The starting design is a 65-residue minibinder that lays three strands against the strands of its target, a B30.2/SPRY domain-containing protein from Clupeocephala. All structures and effects of sequence changes described here are computed, not measured.

Target: MVTTLHNRPDNPKRFDRHNVVLGKDGFSSGRFYYEVKVKGKTRWTLGVARESIDRKGKITLSPEDGLCVVYLRDVNVYKASTSPHVLLSLREMPQKVGVFVDYEEGQVSFYDVEARSHIYSFTDCNFTEKLYPYFNPSGNAGGKNSAPLIISPVNHTH

Starting design: MDRSKYEFAIAANRYEDGTVALFFRYRDENGKYPIQLVFIPLKEFEKKGYTEDQYYDLLEKELAQ

Predicted complex (target, then binder):
């Protein structure tokens, strides 16, 4: 049922965008929800991407480029990929992040599942393409980021 | 509880042991915020055949605690 995404070995020539994995199924209507266990990780990116995202070129992590994501850089620096990106003030490090999407309302919301608290919401998104869950477990960082992402099955309803 | 401030969003299976989470959105003057709410054993959820109105009853009980 769950999917485990392991970090790839460190490679100083590999760009971070090359670690990206998209969910198997995309959605162009309704509401969907999935959870990702991030326990033990020091870097990750989670959210949704439009089908046409350019995975080989530049990815600016913005809604205009088809990405609505929250990410962790360094040990405790959390941001959402608005334009410009916004620093998120979290009381504690989330162990599991929930991602909820309402296609028709143009909403992507993130929350700390264990704390039952809201992290951030993208609103007023103008979705016109199929959306895919977006995961980046990032590099291994010499063992410091070796914990995997553990992804729950996607719940989808119309 | 002011039910007009809440909208049921989705029922999601969160655990391999069969827990279901009912998610609601809370709407205020700044917009909608998802809230997480109610965990029900999946076996009980399937047996009871809950309706959406009953989801709001469960939310109300959770918020009263």
């Amino acid at each position: 049922m769950v999917t485990t995404l392991h970090n790839r070995p460190d490679n100083p020539k590999r760009f971070d965008r090359h670690n990206v994995v998209l969910g198997k199924d995309g959605f162009s209507s309704g509401r969907f929800y999935y959870e990702v266990k991030v326990k033990g990780k020091t870097r990750w990116t989670l959210g949704v991407a439009r089908e046409s995202i350019d995975r080989k070129g530049k990815i600016t992590l913005s809604p205009e480029d088809g990405l609505c994501v929250v990410y962790l850089r360094d040990v405790n620096v959390y941001k959402a990929s608005t334009s410009p990106h916004v620093l998120l003030s979290l009381r504690e490090m989330p162990q599991k992040v929930g991602v909820f999407v309402d296609y028709e309302e143009g909403q992507v919301s993130f929350y700390d599942v264990e704390a039952r608290s809201h992290i951030y919401s993208f609103t007023d998104c103008n979705f016109t393409e199929k959306l895919y869950p977006y995961f980046n477990p990032s590099g291994n960082a010499g063992g410091k980021n070796s914990a995997p992402l553990i992804i729950s099955p996607v719940n989808h309803t119309h | 509880m002011d039910r007009s401030k809440y909208e049921f969003a989705i029922a999601a299976n969160r655990y391999e042991d069969g827990t279901v989470a009912l998610f609601f959105r809370y709407r205020d003057e700044n917009g909608k915020y998802p809230i997480q709410l109610v965990f029900i054993p999946l076996k009980e959820f399937e047996k009871k055949g809950y309706t959406e109105d009953q989801y709001y009853d469960l939310l109300e009980k959770e918020l009263a605690q």

On the binder's first strand, A9, I10 and A12 cover a patch around target Y33 and F100, while E7 pairs with target R31. On the second, F23 meets target Y33 and Y111, and R25 pairs with target D102. The third runs past target R116 and H118. Each trial is compared with the reference, the best design up to that point.

In trial 1, the swaps A9D and R25Y are predicted to underperform the reference. The variant cannot be placed reliably. Aspartate would put a charge against target F100, and tyrosine would forfeit the salt bridge to target D102, so either could be responsible.

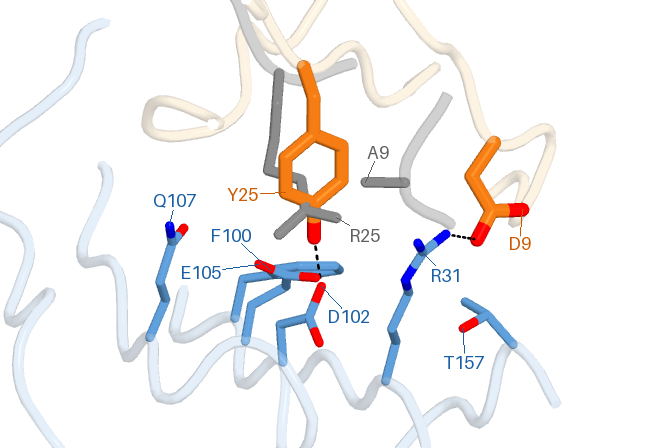
A9D and R25Y near target R31, F100 and D102, with old side chains gray, new ones orange and target residues blue. Throughout, dashed lines are the polar contacts of just the one model drawn; the description keeps to bonds found in a majority of the models.

Trial 2 makes R14K, A21R and I35V, which raise predicted affinity and are carried forward. The salt bridge to target E35 passes from binder loop position 14 to R21 on the second strand, which also leans on target Y33. Binder Y15 gains contact with target E35 and S152, while V35 only grazes target Q107. A strand may hold the charge more steadily than a loop, though no swap is tested alone.

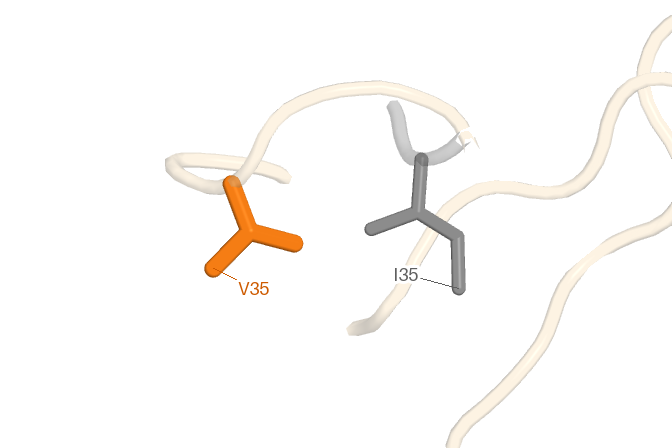
I35V, with the old binder laid onto the new pose.

Versus the reference, I10F, L37F and P41D in trial 3 are expected to bind far worse. No dependable pose emerges. Binder I10 and L37 both rest against target F100, where added rings may not fit, and the P41 side chain that touches target R116 is also replaced.

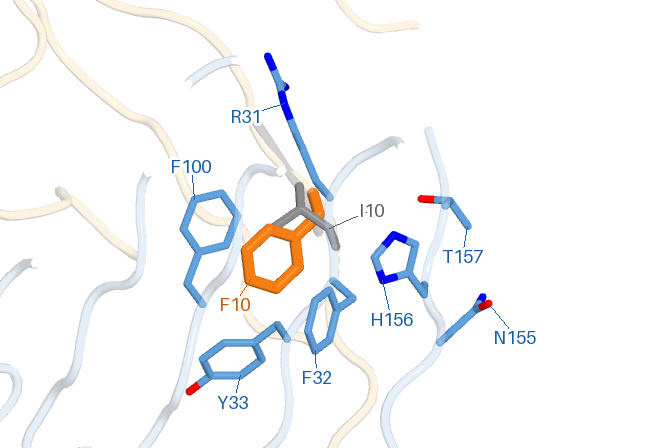
I10F among target Y33, F100, N155 and T157.

For P34M in trial 4, the predicted outcome is a loss of affinity. The third-strand proline has no stable contact, and methionine merely brushes target Q107. Farther along, binder L37 loses its contact with target F100 and its backbone hydrogen bond to target Y111, which may outweigh packing gained elsewhere.

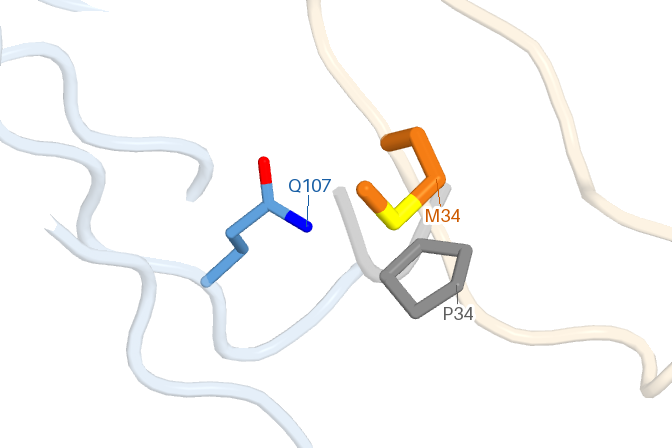
P34M near target Q107, with the old binder laid onto the new pose.

In trial 5, Y15L is predicted to fall short of the reference. The loop tyrosine spans target Y33, E35 and S152, whereas leucine reaches only E35. Backbone hydrogen bonds to target R31 also disappear, suggesting that the broad ring helps seat the first strand.

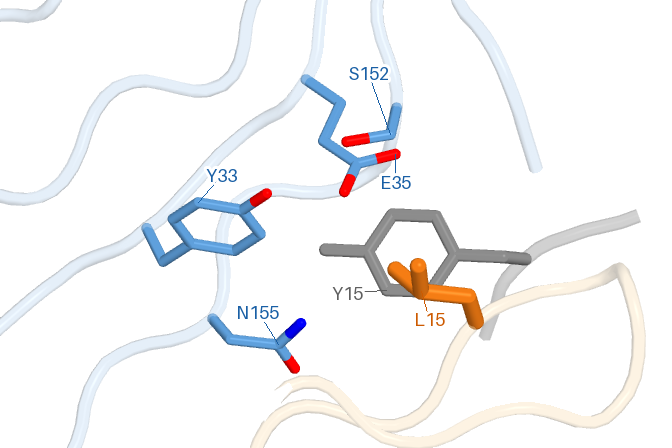
Y15L beside target Y33, E35 and S152.

Trial 6 makes I10M and F23I, which raise predicted affinity greatly and give the new reference. Flexible methionine keeps the isoleucine's contacts with target F100, N155 and T157 and adds target R31, F32 and Y33. Binder I23 stays on target Y33 and trades target Y111 for F100. On the third strand, binder Y33 gains backbone hydrogen bonds to target Q107 and S109. The two swaps may jointly let the sheet settle more closely.

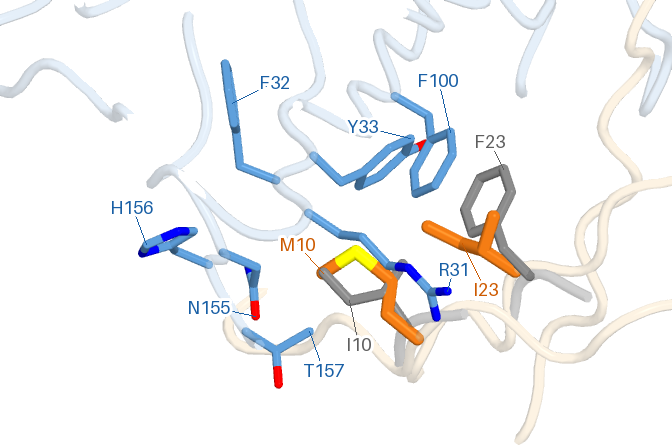
I10M and F23I against target R31, F32, Y33 and F100.

Versus the reference, N13M, E16R and G31A in trial 7 are modelled as binding far worse. Their placement is uncertain. In the reference, binder N13 makes a backbone hydrogen bond to target N155, E16 touches target V2, and G31 skims target T123. Asparagine and glycine often support turns, so an altered backbone shape is one possible cause.

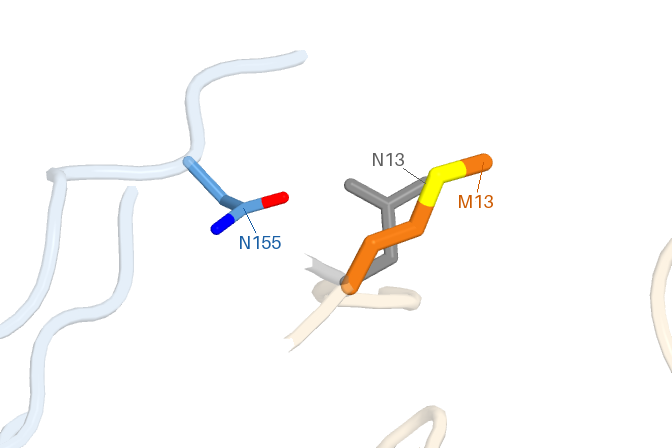
N13M near target N155, with the variant laid onto the earlier pose.

For R25T and Y33L in trial 8, the prediction is essentially no change in affinity, and the reference stays. Threonine keeps the hydrogen bond to target Q107, shedding both the attraction to target D102 and the repulsion from target R31, which may cancel. Leucine preserves the backbone bonds to target Q107, S109 and S121, which need no ring.

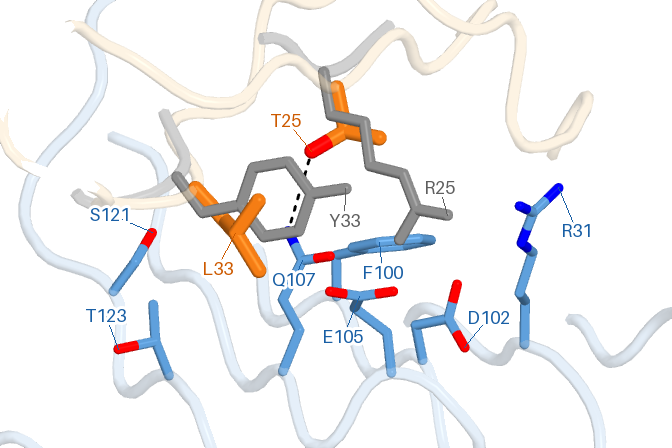
R25T and Y33L near target R31, D102, Q107 and S121.

In trial 9, E7K, A9E and A12V are predicted to underperform the reference by a wide margin. Lysine gives up the salt bridge to target R31. Binder E9 forms one instead, but sits close to the like charge of target D102. Valine loses the alanine's contact with target Y33, and neighbouring binder N13 loses its bond to target N155. Both charge and crowding may contribute.

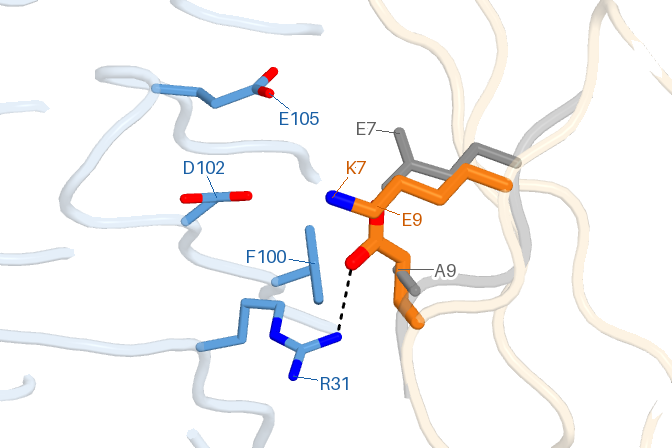
E7K and A9E near target R31, F100, D102 and E105.

Trial 10 makes M10Y, I23V and Q36D, which sharply lower predicted affinity. With no trustworthy pose, the reasons are tentative. A rigid tyrosine may not fit where methionine threads, valine offers target F100 less surface, and aspartate may be too short to keep the glutamine's hydrogen bond to target Y111.

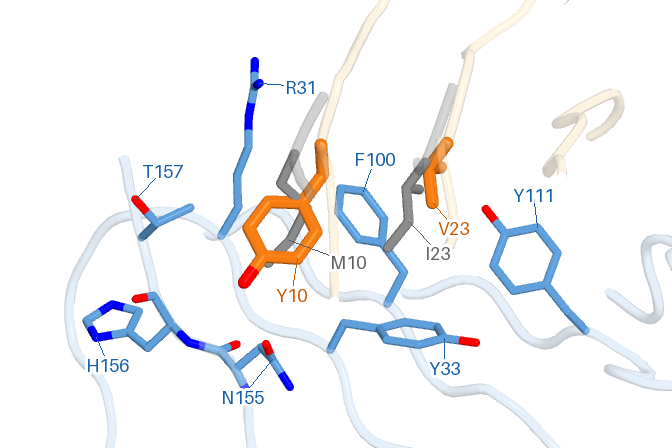
M10Y and I23V among target Y33, F100 and Y111.

Versus the reference, E7I, A9P and V35M in trial 11 are expected to bind far worse. The complex has no well-defined arrangement. Isoleucine cannot form the salt bridge to target R31, proline tends to disrupt strand hydrogen bonding, and methionine may crowd the valine's place against target S109 and Y111.

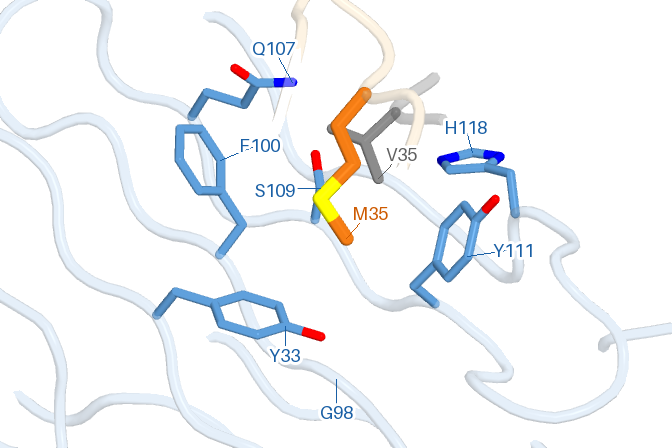
V35M near target F100, S109, Y111 and H118.

For P34M in trial 12, the predicted outcome is a gain of affinity, and the swap is kept. Proline and methionine both touch target H118 here. Binder V35 gains target F100, and binder Y33 trades backbone bonds to target Q107 and S109 for a hydrogen bond to target E105. This swap lost in trial 4, before I10M and F23I, which may have positioned the third strand to benefit from it.

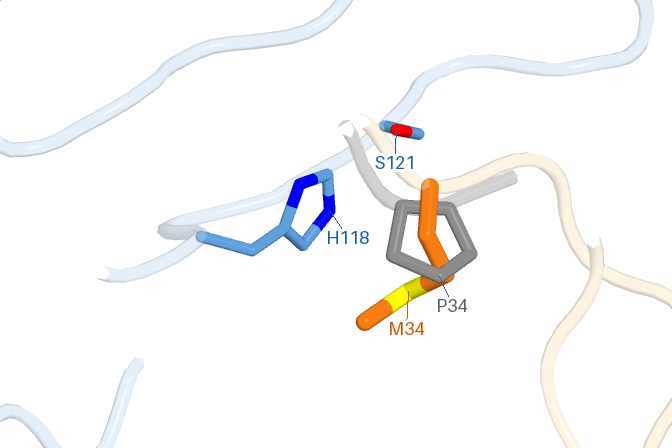
P34M beside target H118 and S121.

In trial 13, A9M, Y33K and Q36E roughly match the reference in predicted affinity and are not kept. Binder positions 9 and 36 retain their contacts, and K33 forms a salt bridge with target E105. That gain may be offset as binder E7 loses its bridge to target R31 and L37 its backbone bond to target Y111.

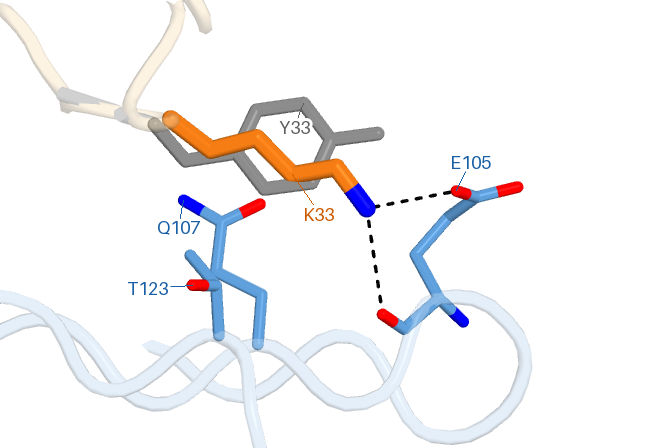
Y33K near target E105, Q107 and T123.

Trial 14 makes L37M and K48G, which lower predicted affinity. Methionine keeps the leucine's contacts with target Y33 and Y111, and binder loop position 48 has no lasting contact before or after. The contacts change elsewhere, with binder M10 leaving target N155 and T157 for H156.

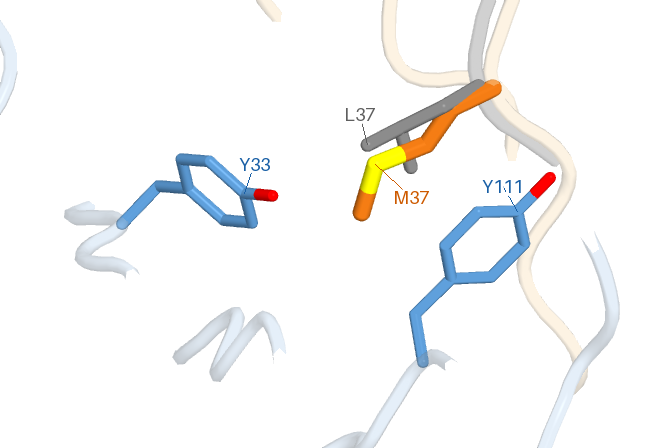
L37M against target Y33 and Y111.

Versus the reference, K48G alone in trial 15 is predicted to bind worse. Binder M10 shifts in the same way, so the shift does not require L37M. Position 48 has no direct contact to explain the loss, though glycine may loosen its loop.

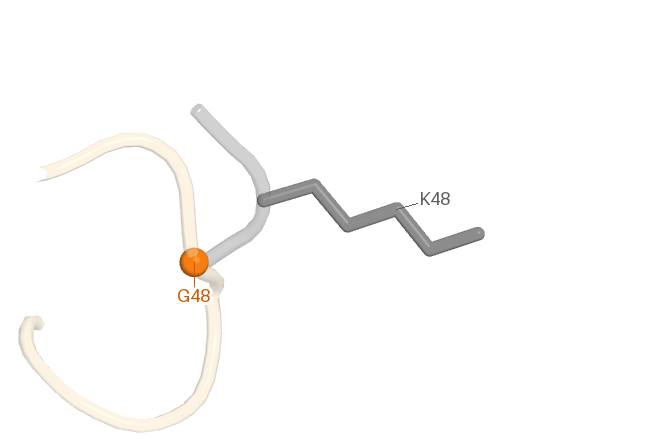
K48G, with no target residue close enough to be drawn.

For A9M, Y33K and L37M in trial 16, the predicted outcome is a loss of affinity. Both methionines keep their predecessors' contacts, and binder K33 again pairs with target E105. However, binder E7 loses its bridge to target R31, and M10 slips from target F32 and N155 toward H156. Comparison with trial 13 casts suspicion on L37M, but the variants also differ at position 36.

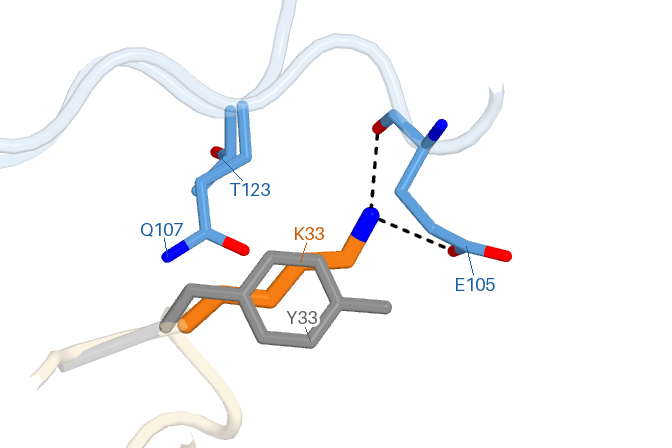
Y33K beside target E105, Q107 and T123.

The best design is that of trial 12, carrying I10M, R14K, A21R, F23I, P34M and I35V. Its interface is modelled with confidence, and it is predicted to bind far better than the start.

Final design: MDRSKYEFAMAANKYEDGTVRLIFRYRDENGKYMVQLVFIPLKEFEKKGYTEDQYYDLLEKELAQ

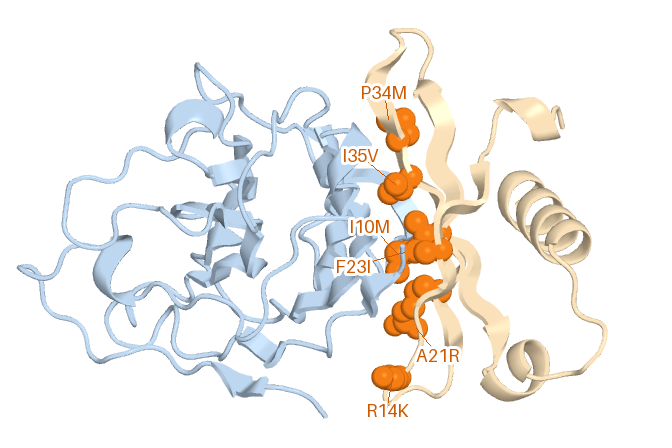
The final complex, with the target pale blue, the binder pale orange and side chains that differ from the start as orange spheres.

The predictions favor a binder sheet that covers target Y33, F100 and Y111 with aliphatic side chains: flexible methionine at binder position 10, isoleucine at 23, valine at 35 and leucine at 37, with alanines at 9 and 12 alongside. Around this core they favor binder E7 opposite target R31, R21 opposite target E35, and a broad tyrosine at 15. Methionine at 34 helps once M10 and I23 are present. Binder positions 25 and 33 are more permissive, the latter perhaps because its backbone bonds survive a change of side chain.

The predictions disfavor leucine at binder position 15 and glycine at 48. On the weaker evidence of combined swaps, they also argue against rings at 10 or 37, an acid or proline at 9, loss of the acid at 7, and changes to the binder's N13, E16 and G31.